Mutations in a minibinder directed at a DUF6678 family protein from Massilia

The binder covered a surface of the target, a DUF6678 family protein from Massilia, built mostly from loops, where aromatic side chains lay among acidic and basic ones. The 89-residue starting design met this surface with a loop and with its third and fourth helices. All structures here were computed, and every verdict on binding was a prediction drawn from a modeled interface, not a measurement.

Target sequence: MDELPSAGAGHNDVIRKKIDLAVSARNLARASNNTRWDALINYFRNQKEWRPSYRTKLVTGDISGWDVEWFYHLPFPFAIVEWFDIGLQQNVRPKGRLLPPTSINHTDEISRVIKEIGFEFEVRGDVLRIWGYLPKSYEDFPPA

Starting binder sequence: KTMSFFEYLIYVIFFGDDDILNDLPGRKYFTLEDKMLLTAYYIRKYMKKLRKALKDGKGDEEEIKYLIKIIKYLLITLIEKYLIYKKDQ

Each trial mutated the baseline, the best design up to that point, and was compared with it. Mutations always refer to the binder.

1. Y46M replaced a helix 3 tyrosine that hydrogen-bonded to the backbone of target Y72. In silico, the mutation left affinity for the target about the same, and the baseline was retained. Methionine, which lacks the hydroxyl, made no persistent contact with the target, suggesting that this hydrogen bond contributed little in the starting design.

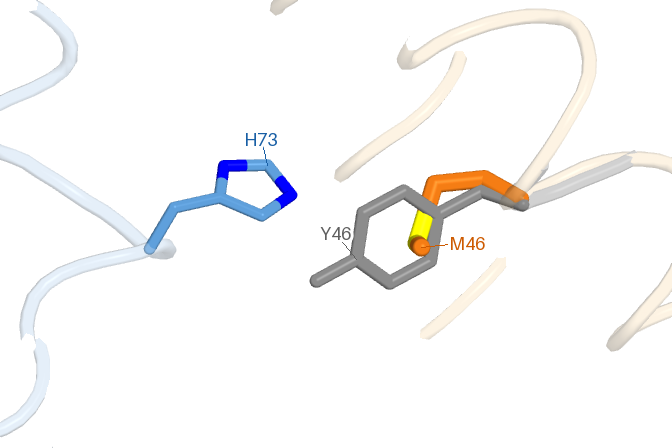
Y46M near target H73, with the old side chain in gray, the new one in orange and target residues in blue. Here and below, any dashes link polar atoms that lie close in one sampled model; the text counts only contacts that most of the models share.

2. L38P changed a helix 3 leucine that rested against target D67. The model indicated severely impaired binding, and the mutation was dropped. The variant could not be placed on the target with confidence. Proline lacks the amide hydrogen needed within a helix, so it probably distorted helix 3.

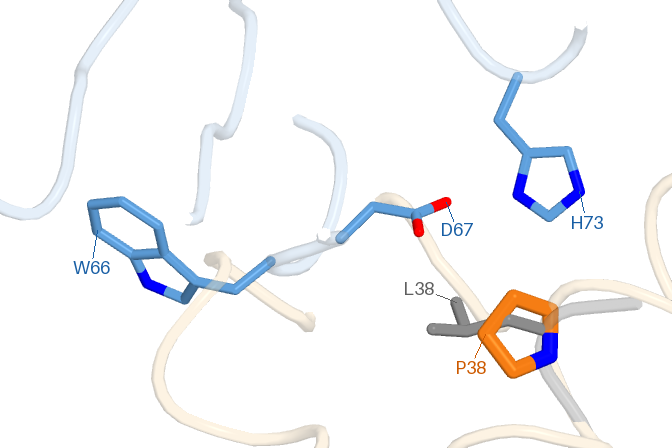
L38P with target W66, D67 and H73.

3. G26K added a side chain at a loop glycine that only grazed target W66. It was predicted to strengthen binding to the target and became the baseline. K26 packed against target G65 and formed a main-chain hydrogen bond with target W66. The binder also shifted, and its K28 took over from R27 the hydrogen bond to target S53 and the packing against target W66 and D126. The benefit may have come from this reseating of the loop as much as from the lysine itself.

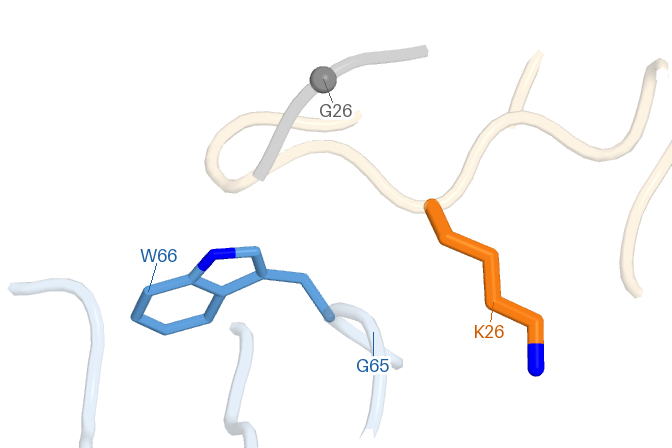
G26K with target G65 and W66.

4. F30Y added a hydroxyl to a loop phenylalanine that lay against target S53, W66, D67 and V68. The mutation improved predicted binding and was carried forward. Y30 still packed on target V68 and hydrogen-bonded to the backbone of target W66, while binder K35 gained a bond to the backbone of target R51. Binder K26 and K69 lost their bonds to the backbone of target W66 and E3, respectively. A ring with a polar tip plausibly suited this partly polar patch, although the Y30 bond came and went in later models.

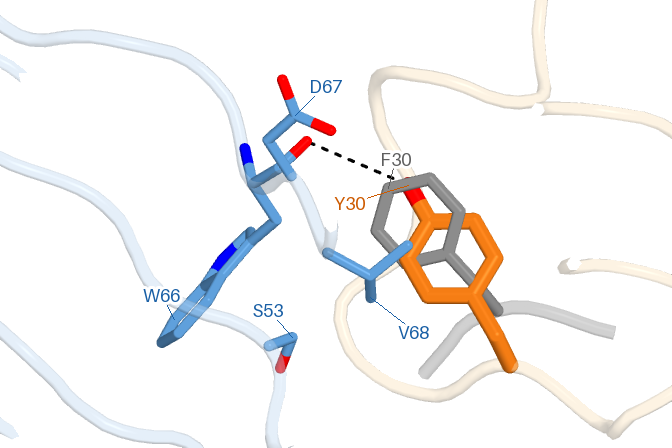
F30Y with target S53, W66, D67 and V68.

5. Y73H altered a helix 4 tyrosine that packed against target L4, F71 and Y72. In this variant, modeled recognition of the target was poorer than in the baseline, which was kept. The histidine touched target F71 and Y72 but no longer L4, and binder K69 gained contact with target E3. The smaller, more polar ring probably covered this hydrophobic cluster less well.

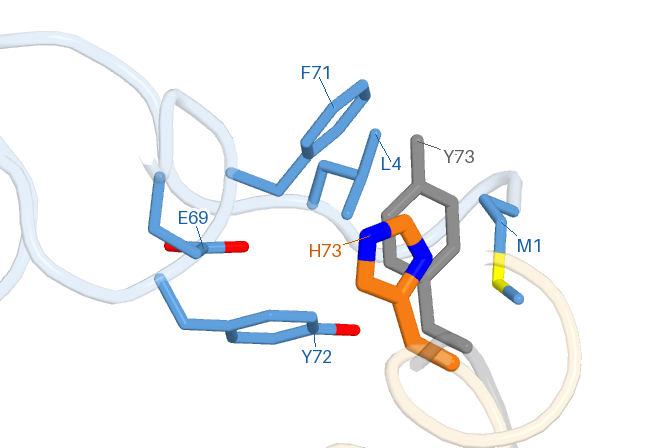
Y73H with target M1, L4, E69, F71 and Y72.

6. R27T replaced a loop arginine that by then made only marginal contact with target S53 and W66. With this mutation, the binder was expected to bind far worse, and it was discarded. T27 still brushed target W66, and binder Y29 gained packing on target N91. These small changes did not explain the loss. A β-branched residue may have disfavored the loop's conformation, or the positive charge may have mattered near target D126.

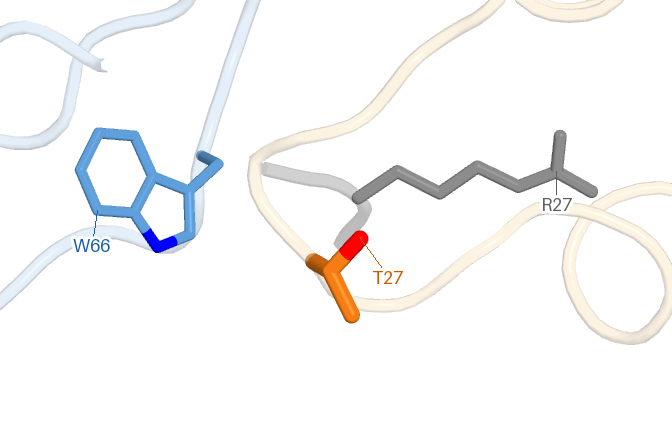
R27T with target W66.

7. K87R exchanged one basic residue for another in helix 4, where the lysine scarcely reached target E49. In silico, the mutation raised affinity, and it joined the baseline. R87 formed a salt bridge with target E49, probably because arginine's longer reach and broad guanidinium group engaged the carboxylate more readily.

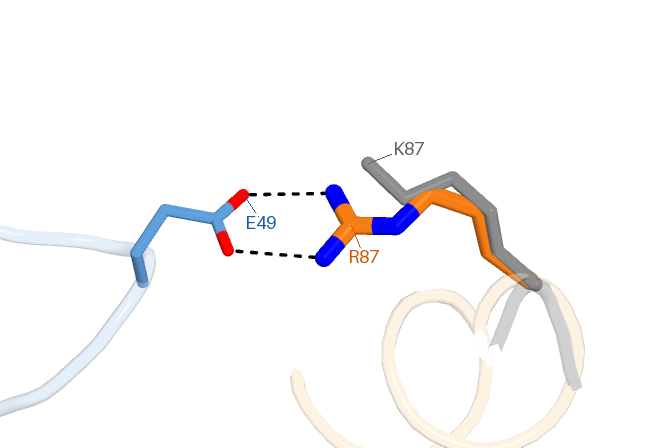
K87R with target E49.

8. K35R made the same exchange in helix 3, where the lysine hydrogen-bonded to the backbone of target R51 and packed on target V68. The model indicated essentially unaltered binding, so the lysine stayed. Arginine reproduced both contacts, and binder T31 picked up one with target P101. Either long, basic side chain apparently served here.

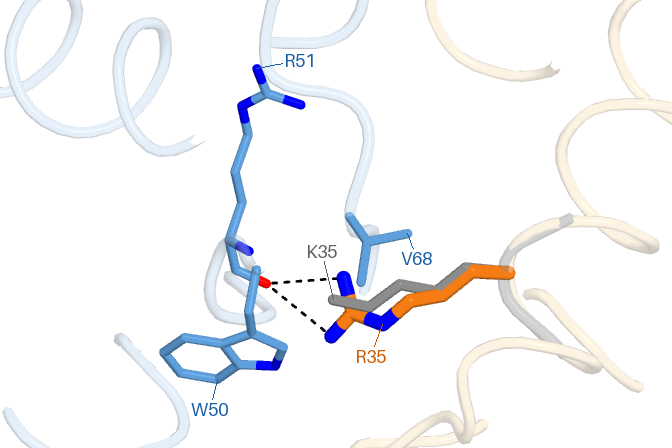
K35R with target W50, R51 and V68.

9. K28E reversed the charge of a loop lysine that formed a salt bridge with target D126, packed on target W66 and bonded through its backbone to target S53. It was predicted to weaken binding to the target drastically and was rejected. No reliable bound arrangement emerged. A glutamate facing target D126 would be expected to turn attraction into repulsion.

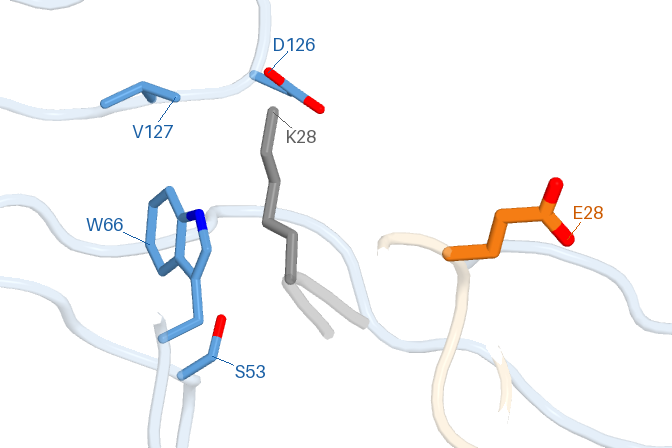
K28E with target S53, W66, D126 and V127.

10. Y73L+K81R changed two helix 4 residues: the tyrosine packed against target L4, F71 and Y72, and a lysine close to the like-charged target R51. The pair weakened predicted binding and was not kept. L73 touched target M1 in place of L4, and binder T77 lost contact with target F71. R81 bonded to the backbone of target K48 but remained near R51. Bonds gained from binder Y30 to target W66 and from binder E33 to target R93 evidently did not compensate. The two mutations could not be separated, but the result agreed with trial 5 in suggesting that the cluster preferred tyrosine.

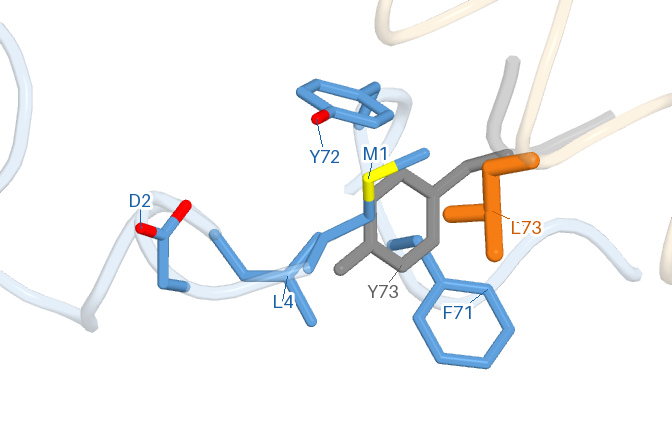
Y73L with target M1, D2, L4, F71 and Y72.

11. E33N+I70S replaced a helix 3 glutamate that lightly touched target R93 and a helix 4 isoleucine that packed on target Y72. Computed recognition of the target was poorer than in the baseline, and neither mutation was retained. N33 had no lasting target contact, while S70 still touched target Y72, now joined by binder K69. Serine offered the ring less nonpolar surface and asparagine removed a charge complementary to target R93; either could have been responsible.

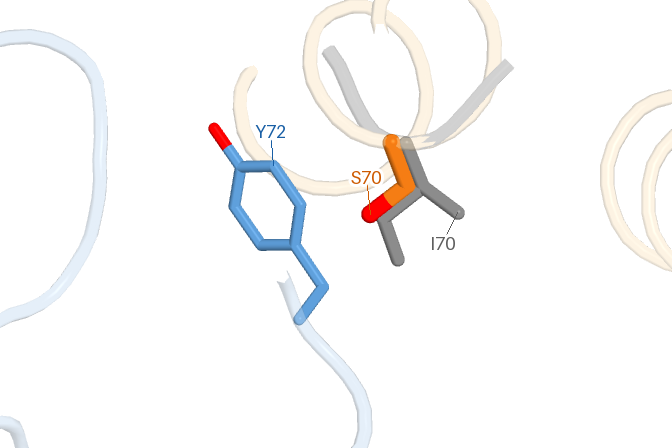
I70S with target Y72.

12. L38Q+E80Y changed the helix 3 leucine, now only skimming target D67 and V68, and a helix 4 glutamate in slight contact with target K48 and R51. With both mutations, the binder was expected to bind much worse, and the baseline stood. Q38 remained peripheral, and Y80 bonded to the backbone of target K48. The Y30 and E33 bonds of trial 10 reappeared, but binder Y73 and T77 lost their packing on target L4 and F71, respectively. Removing an acid beside two basic target residues may have been costly, as may making a leucine polar if it supported the fold.

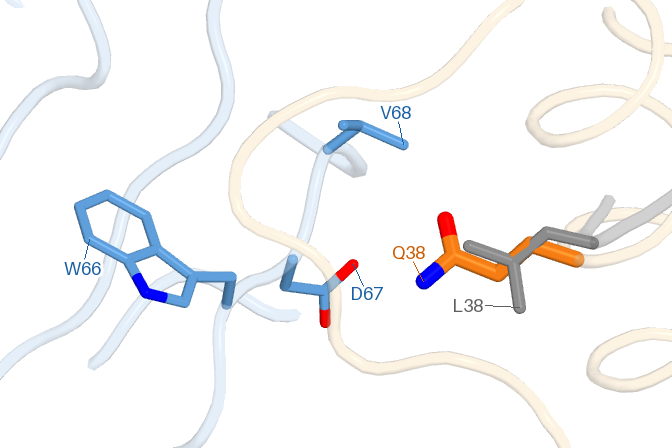
L38Q with target W66, D67 and V68.

13. K28P replaced the loop lysine that engaged target S53, W66 and D126. In silico, the mutation lowered affinity sharply, and it was set aside. P28 kept the backbone bond to target S53 and the packing on W66, and added contact with target G87. Binder Y29 and Y30 also gained contacts, but the salt bridge was gone. Together with trial 9, this pointed to a need for positive charge opposite target D126, although proline may also have constrained the loop.

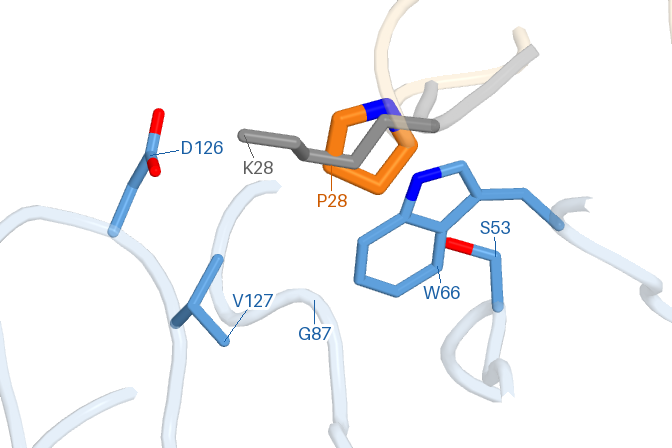
K28P with target S53, W66, G87, D126 and V127.

14. P25Q+Q89N changed a loop proline with no persistent target contact and the binder's C-terminal glutamine, which grazed target K95. The model indicated improved binding, and both mutations entered the baseline. Neither new residue touched the target consistently, so the contacts did not account for the gain. Removing the proline may have relaxed the binding loop, but neither mutation was tested alone.

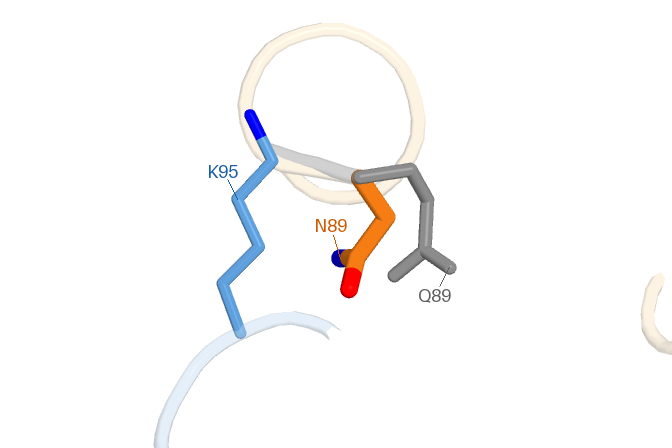
Q89N with target K95.

15. I84N replaced a helix 4 isoleucine that packed against target E49. It was predicted to weaken binding to the target greatly and was not adopted. N84 made no stable contact, and the binder shifted. Binder Q25 displaced K26 at target G65 and bonded to target W66, and binder K28 reached target V127. Binder Y29 and K35 lost their bonds to the backbone of target L88 and R51, respectively. The isoleucine's nonpolar bulk had probably helped to seat helix 4.

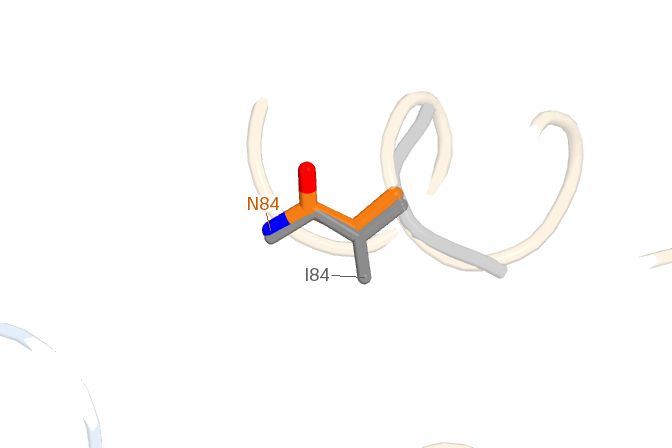
Close-up of I84N, with no target residue near enough to be drawn.

16. E80P changed the helix 4 glutamate, which in this baseline packed on target K48 and formed a salt bridge with target R51. The mutation severely weakened predicted binding and was discarded. P80 did not engage the target, and binder K26 left target G65, although binder Y30 and Y42 gained packing on target S53 and D67, respectively. Loss of the acid, shared with trial 12, was a likely cause, perhaps compounded by disruption of the helix.

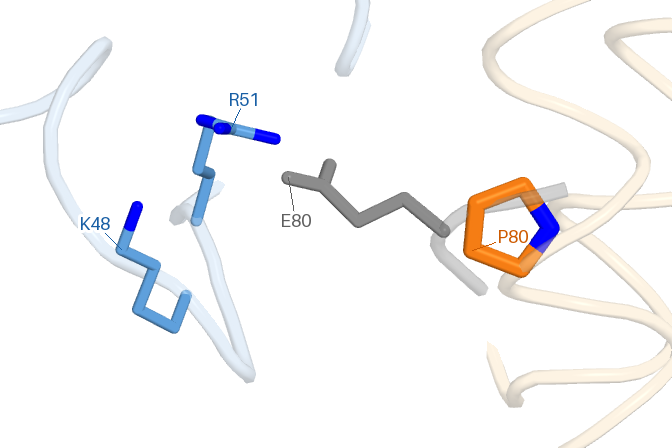
E80P with target K48 and R51.

The best design came from trial 14 and carried P25Q+G26K+F30Y+K87R+Q89N. It was predicted to bind far better than the starting design, with a confidently modeled interface.

Final binder sequence: KTMSFFEYLIYVIFFGDDDILNDLQKRKYYTLEDKMLLTAYYIRKYMKKLRKALKDGKGDEEEIKYLIKIIKYLLITLIEKYLIYKRDN

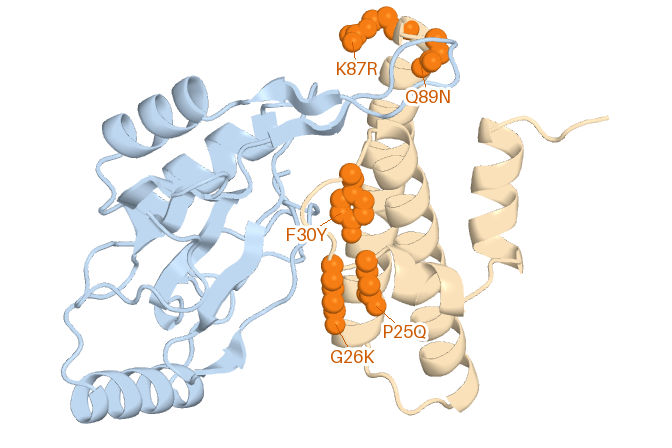
The final complex, with the target in pale blue, the binder in pale orange and side chains differing from the start as orange spheres.

In the binder's loop, the predictions favored a positive charge at position 28 opposite target D126, lysine at 26 beside target G65, and tyrosine at 30 against target V68. Arginine was preferred to threonine at 27 despite its slight contact. In helix 3, position 35 accepted lysine or arginine against target R51 and V68. Binder Y29, near target D126, and Y42, against target D67 and H73, also formed part of the interface but were never varied.

In helix 4, the predictions favored tyrosine at 73 over target L4, F71 and Y72, a nonpolar side chain at 84 and arginine at 87 against target E49, and an acid at 80 facing target K48 and R51. Isoleucine at 70 against target Y72 was supported only by a double mutant. The changes to avoid were proline at helical positions 38 and 80, loss or reversal of the charge at 28, and smaller or more polar side chains at 73 and 84.